The surface that this nanobody covers on its target, a head decoration protein, is a patch of loops and adjoining strands, made up largely of small or uncharged polar side chains and exposed backbone.

Target sequence: MTVTAKPLIEGKLAENAQTTQYTATGVRTIIDKFTGNNSSGAPATLTINLVPSASAAGTSNQVVSKTLAAGETYTFPEVVGHVLAAGDFISTLAGTASAISIRSSGREIN

Starting nanobody: EVQLVESGGGLVQAGGSLRLSCAASGFTVRITTMYWYRQAPGKEREWVAAIVDDGAIFYADSVKGRFTISRDNSKNTVYLQMNSLKPEDTAVYYCNVNLPGFRGRSVSYWGQGTQVTVSS

Predicted starting complex, target first:
């Protein structure tokens, strides 16, 4: 058994398209931190799905949709602590392009 | 078809009031986040106010205390009540929504805008 702490999502601006950010490839993953910051001048929404392997992001696997005020940082307790089985993935959709930066860290177990 | 139609703009003296309306069709206002933006000549478009589907309301610092966003779900319409208007509020005011598109893409929709002119 090997446990590797690592970024799951390196810092980036979240896309305004449904986008796979991290896949638990050949590992079980525990999400330890997920942070979003809205650096735009307006409120902006981020939707996060935790998607089972071989499925598409949709309403059945959406865990949070959060509107962040201008300048707000949010730590997404709705996502933190969840386990991704092998092939499961994190998918995000920002309502506004170039508004919300995201970063996530966790542990991969194999 | 998604449409947003702004109305209620006009010429008003400083200290006056106007009420803007944004009539929406092709989607339900109650379940979306609705935005007001404005753009003065030669300036970048700036956010003014927002109302979220759960009813949370946000304002830009420059308008807080003077402007009020509201919605009437039965008319599928969002309003911006503008009080204590200043010449600095002169701009074209736009209503905006971002909706899911095909294949998980988000699409931004804008009205054509309504002119507000505040004279001193």
């Amino acid at each position: 058994m090997t446990v590797t702490a690592k970024p799951l999502i390196e810092g980036k601006l979240a896309e305004n398209a449904q986008t796979t950010q991290y896949t638990a490839t050949g590992v079980r993953t525990i999400i330890d931190k997920f942070t979003g910051n809205n650096s735009s001048g307006a409120p902006a929404t981020l939707t996060i799905n935790l998607v089972p392997s071989a499925s598409a992001a949709g309403t059945s696997n959406q865990v949070v949709s959060k509107t962040l005020a201008a300048g707000e940082t949010y730590t997404f307790p709705e996502v933190v602590g969840h386990v991704l089985a092998a092939g499961d993935f994190i998918s995000t959709l920002a309502g506004t392009a170039s508004a919300i930066s995201i970063r996530s860290s966790g542990r991969e177990i194999n | 078809e998604v449409q947003l139609v702004e109305s209620g703009g006009g010429l008003v003296q400083a200290g006056g009031s106007l009420r803007l309306s944004c009539a929406a069709s092709g989607f339900t206002v109650r379940i979306t986040t609705m935005y007001w933006y404005r753009q003065a000549p030669g300036k970048e478009r700036e956010w003014v106010a927002a109302i979220v589907d759960d009813g949370a309301i946000f304002y830009a610092d420059s308008v807080k205390g003077r402007f009020t966003i509201s919605r009437d779900n039965s008319k599928n319409t969002v309003y911006l009540q503008m009080n204590s208007l200043k010449p600095e509020d002169t701009a074209v005011y736009y209503c905006n929504v971002n909706l899911p598109g095909f294949r998980g893409r988000s699409v931004s929709y804008w009205g054509q805008g309504t002119q507000v002119t505040v004279s001193s």

Numbering runs sequentially along each chain and follows no antibody scheme. At the start, binder residues Y35, W47, A50 and F58 surround target P43, while binder V52 lies against target T67. The binder's CDR3 loop meets target N16, Q18 and G95, largely through hydrogen bonds to their backbone. Every structure and binding effect described here is computed, not measured.

## Mutant 1: P100I

Versus the starting design, P100I is predicted to bind better. The CDR3 proline has no steady partner, whereas isoleucine rests against target L93, a natural pairing of hydrophobic side chains. Binder R105 and the backbone of binder S106 also gain hydrogen bonds to target N16. The edit is carried forward.

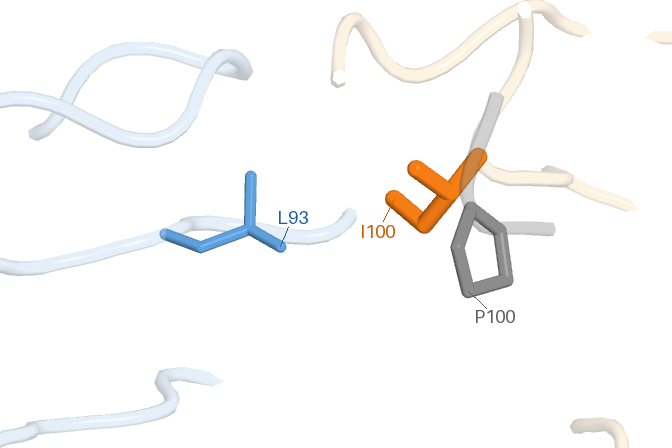
P100I beside target L93, with the old side chain gray, the new one orange and target residues blue. Here and below, any dashes link polar atoms that lie close in one sampled model; the text follows the consensus of the predictions, so the two can differ.

## Mutant 2: G104L

Following G104L, the modelled complex is more stable than with the best design so far. This CDR3 position keeps its backbone hydrogen bond with target Q18, and leucine adds side-chain packing against Q18 that glycine cannot supply. This edit is also kept.

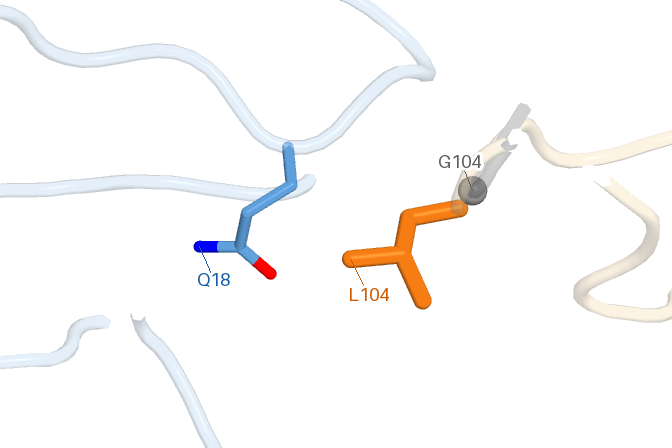
G104L beside target Q18.

## Mutant 3: F58I, I100V, R105W

The prediction suggests that the F58I, I100V, R105W mutant binds far less strongly than the best design so far. In CDR2, isoleucine still reaches target P43 but loses T67 and A69. Valine keeps target L93, and tryptophan keeps target A17 without arginine's hydrogen bond to N16. Blame cannot be assigned to one edit, and none is kept.

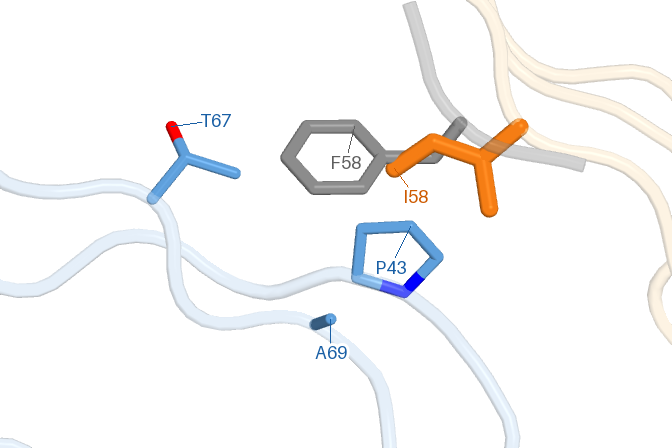
F58I with target P43, T67 and A69.

## Mutant 4: S106D

After S106D, predicted binding is greatly reduced. The CDR3 serine hydrogen-bonds to target N16 and to the backbone of target G95. The mutant has no reliable bound structure, so it is only an inference that a carboxylate is unwelcome near backbone carbonyls. Serine stays.

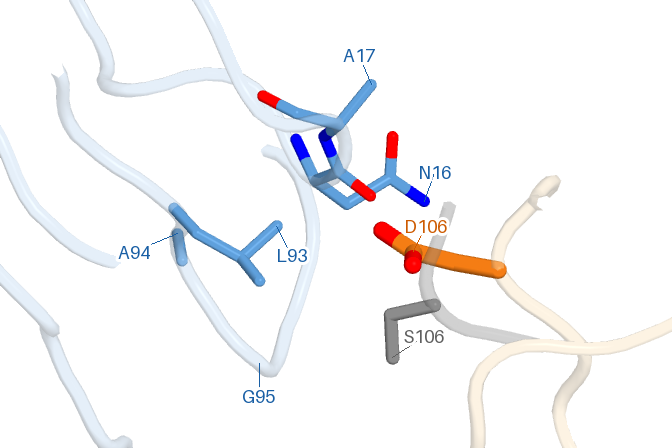
S106D laid onto the earlier design's pose, with target N16, A17, L93, A94 and G95.

## Mutant 5: F58S

Consider F58S, which is expected to worsen binding sharply. Phenylalanine spans target P43, T67 and A69, while serine only grazes P43. Losing that broad nonpolar contact probably explains the drop, and the edit is discarded.

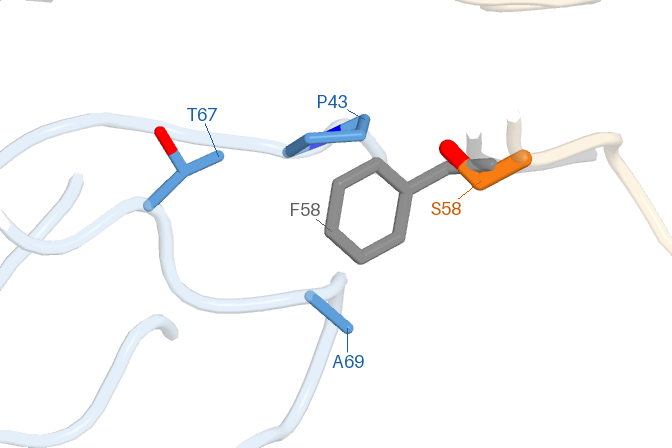
F58S with target P43, T67 and A69.

## Mutant 6: V52F, L104R, R105K

Against the best design so far, V52F with L104R and R105K is predicted to bind far worse. Phenylalanine touches target P43 as well as T67, and the new arginine adds a hydrogen bond to target Q18. Lysine stays against target A17 but lacks the bond to N16. Added contacts clearly do not guarantee a gain, and all three edits are dropped.

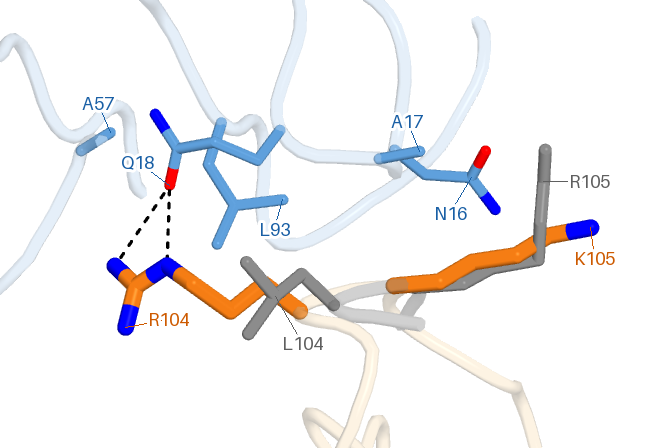
L104R and R105K with target N16, A17, Q18, A57 and L93.

## Mutant 7: Y35R

Following Y35R, the computed complex is much less stable. The CDR1 tyrosine lies against target P43 and hydrogen-bonds to its backbone. A flexible, charged arginine plausibly replaces that ring poorly, though the mutant cannot be placed with confidence. Tyrosine stays.

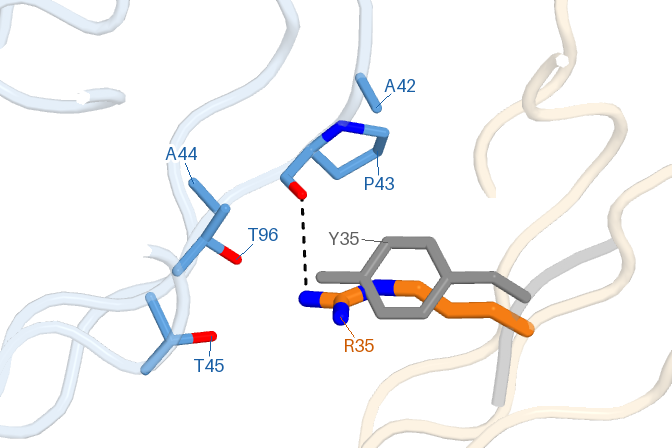
Y35R with target A42, P43, A44, T45 and T96.

## Mutant 8: Y35K, A50H, L104F

It seems from the prediction that the Y35K, A50H, L104F mutant binds much more weakly than the best design so far. It removes the tyrosine on target P43, enlarges an alanine that just brushes that proline, and replaces the leucine on target Q18. No dependable binding arrangement emerges to tell these effects apart, and none of the edits is kept.

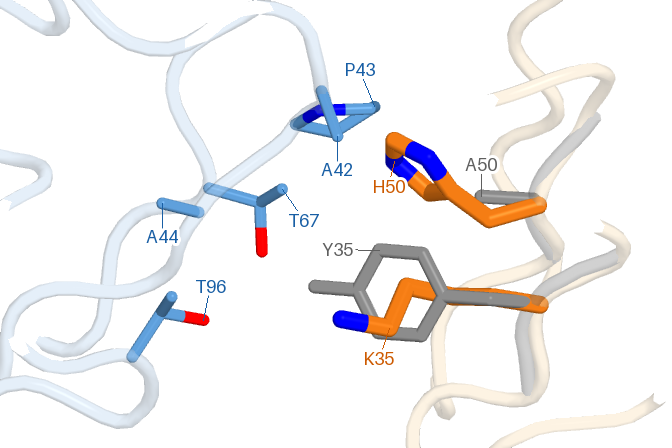
Y35K and A50H laid onto the earlier design's pose, with target A42, P43, A44, T67 and T96.

## Mutant 9: V52F

After V52F alone, predicted binding falls steeply. The ring keeps valine's contact with target T67 and reaches P43, but binder F58 loses target A69, which suggests crowding within CDR2. The edit is rejected. It could account for mutant 6, although that does not clear the other edits made there.

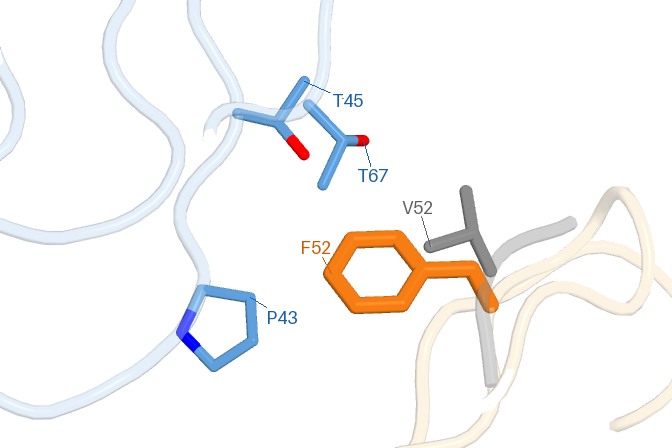
V52F with target P43, T45 and T67.

## Mutant 10: V52A

Now take V52A, which is expected to leave binding about the same. Alanine still touches target T67, while binder T33 gains a hydrogen bond to that threonine and binder A50 settles against target P43. These gains may offset the smaller side chain. The best design so far retains valine.

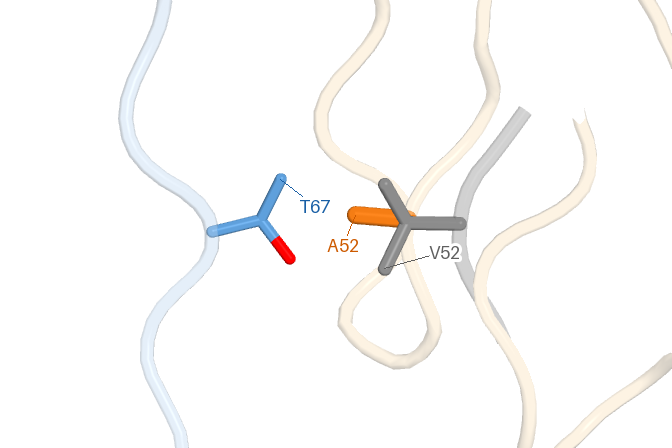
V52A beside target T67.

## Mutant 11: F58Y

Versus the best design so far, F58Y binds worse in the prediction. Tyrosine covers target P43, T67 and A69 as phenylalanine does, so the local contacts do not explain the result. Elsewhere, binder R105 loses its hydrogen bond to target N16. Phenylalanine stays.

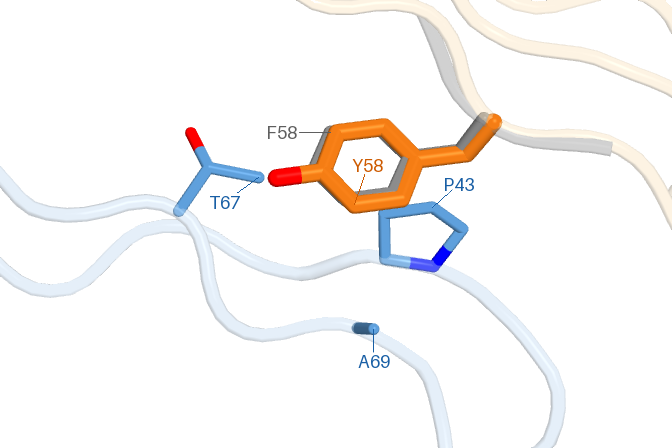
F58Y with target P43, T67 and A69.

## Mutant 12: Y35V, N98Y, S106L

With Y35V, N98Y and S106L, the modelled complex is far less stable. The original side chains hydrogen-bond to target P43, T96 and G95, respectively. Replacing them together may undermine both sides of the interface, but the mutant's position on the target is uncertain. The edits are dropped.

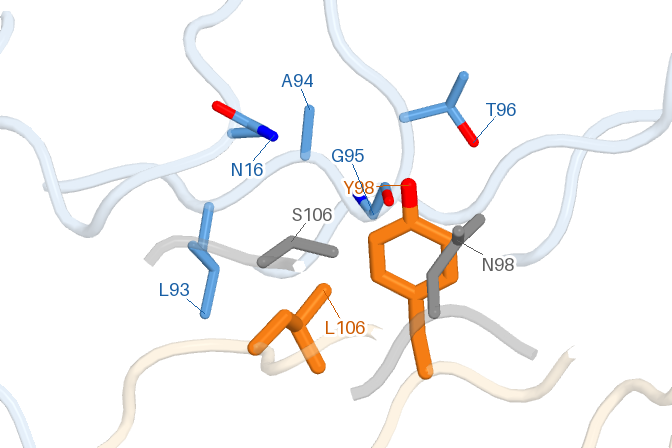
S106L and N98Y with target N16, L93, A94, G95 and T96.

## Mutant 13: Y35F

The Y35F mutant appears, by computation, to bind less strongly than the best design so far. The ring remains on target P43, but the hydrogen bond to its backbone disappears. Since only the hydroxyl is removed, that bond probably contributes in its own right. Tyrosine is retained.

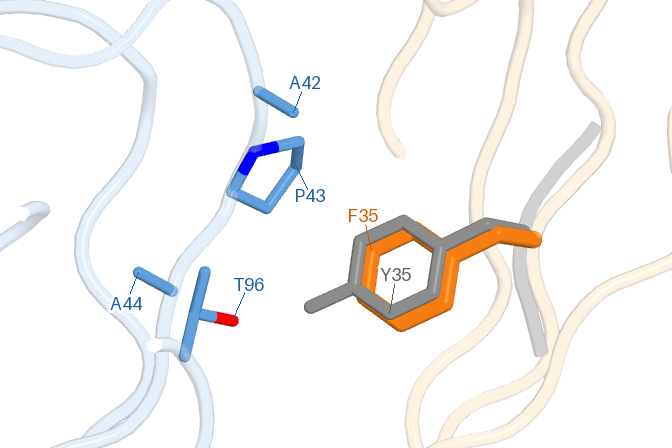
Y35F with target A42, P43, A44 and T96.

## Mutant 14: Y35L, I100L, S106K

After Y35L, I100L and S106K, predicted binding is reduced. Binder L35 hardly reaches target P43, while binder L100 keeps target L93. Lysine preserves the backbone pairing with target N16 and lies along N16, L93 and G95, but lacks serine's hydrogen bond to G95. Binder N98 also loses its bond to target T96. Any of these losses may matter, and no edit is kept.

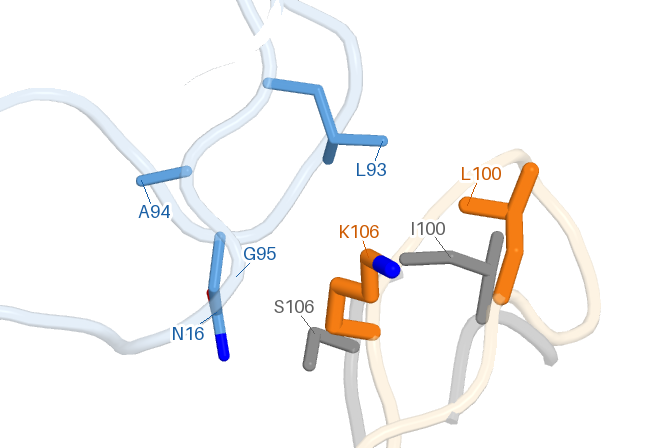
S106K and I100L with target N16, L93, A94 and G95.

## Mutant 15: Y35W

Consider Y35W, which is predicted to weaken binding severely. Tryptophan may be too bulky for tyrosine's place against target P43, and it lacks the hydroxyl, but there is no trustworthy bound structure to check this against. The edit is discarded.

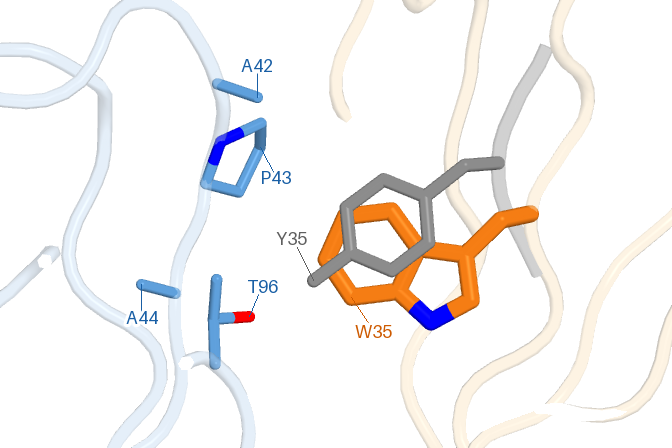
Y35W with target A42, P43, A44 and T96.

## Mutant 16: T32N, V52A, D53S

Compared with the best design so far, T32N with V52A and D53S is predicted to bind better. Binder positions 32 and 53 make no lasting target contact before or after, and alanine keeps target T67. Binder T33 gains hydrogen bonds to target T45 and T67, and binder A50 closes onto target P43. Since V52A alone is about neutral, one or both of its companions probably help indirectly, perhaps by adjusting loop shape. All three are carried forward.

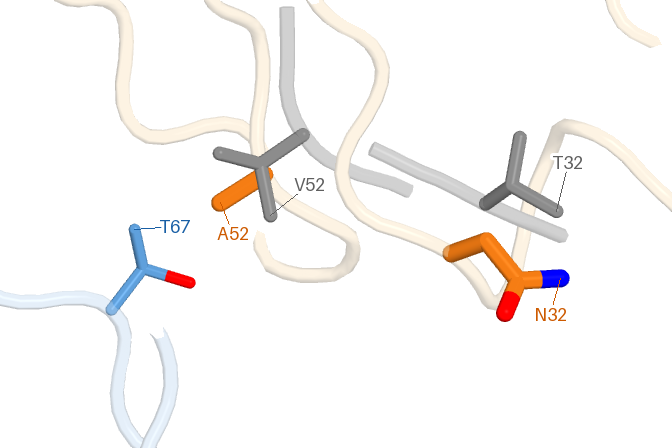
V52A and T32N with target T67.

## Mutant 17: T33D, I57L, S106A

Following T33D, I57L and S106A, the computed complex is less stable than that of mutant 16. Aspartate keeps the hydrogen bond to target T45 but loses T67, and binder position 57 still has no steady partner. Alanine bonds to target N16 through its backbone but gives up serine's bond to target G95, while binder N98 trades packing on that glycine for a hydrogen bond. The lost hydroxyls are plausible causes, though neither is isolated. The edits are not kept.

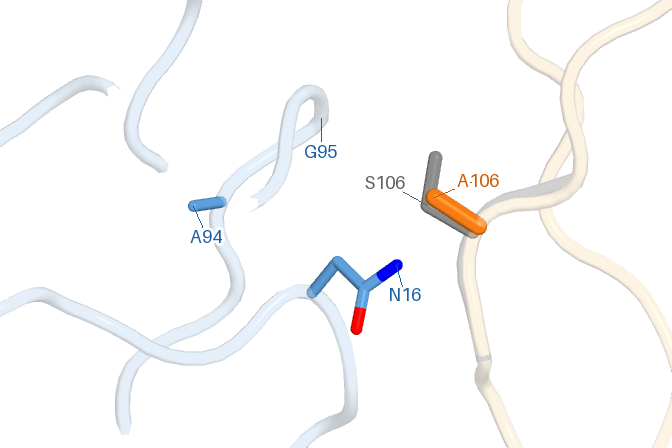
S106A with target N16, A94 and G95.

## What this target wants

The best design overall is mutant 16, which carries T32N, V52A, D53S, P100I and G104L. It is predicted to bind far better than the start, with a confidently modelled interface.

Final sequence: EVQLVESGGGLVQAGGSLRLSCAASGFTVRINTMYWYRQAPGKEREWVAAIASDGAIFYADSVKGRFTISRDNSKNTVYLQMNSLKPEDTAVYYCNVNLIGFRLRSVSYWGQGTQVTVSS

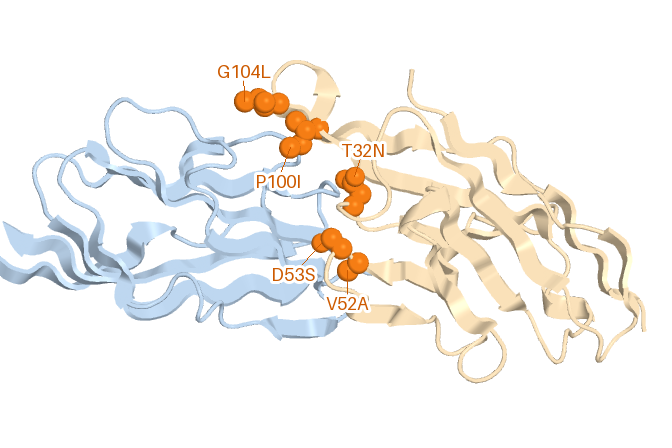
The whole final complex, with the target pale blue, the binder pale orange and side chains that differ from the start as orange spheres.

Around target P43, the predictions favor an aromatic enclosure from the binder: Y35 with both ring and hydroxyl, F58 reaching across to target T67 and A69, and framework W47, which no mutant tests. Binder position 52 does best when small, alongside a T33 that can hydrogen-bond to target T45 and T67.

In CDR3, they favor aliphatic side chains at 100 and 104, against target L93 and Q18. Binder N98, R105 and S106 supply hydrogen bonds to target T96, N16 and G95, although only S106 is tested alone.

The changes to avoid, by these predictions, are replacing binder Y35 or F58, even with another aromatic, placing a bulky ring at 52, and putting aspartate at 106.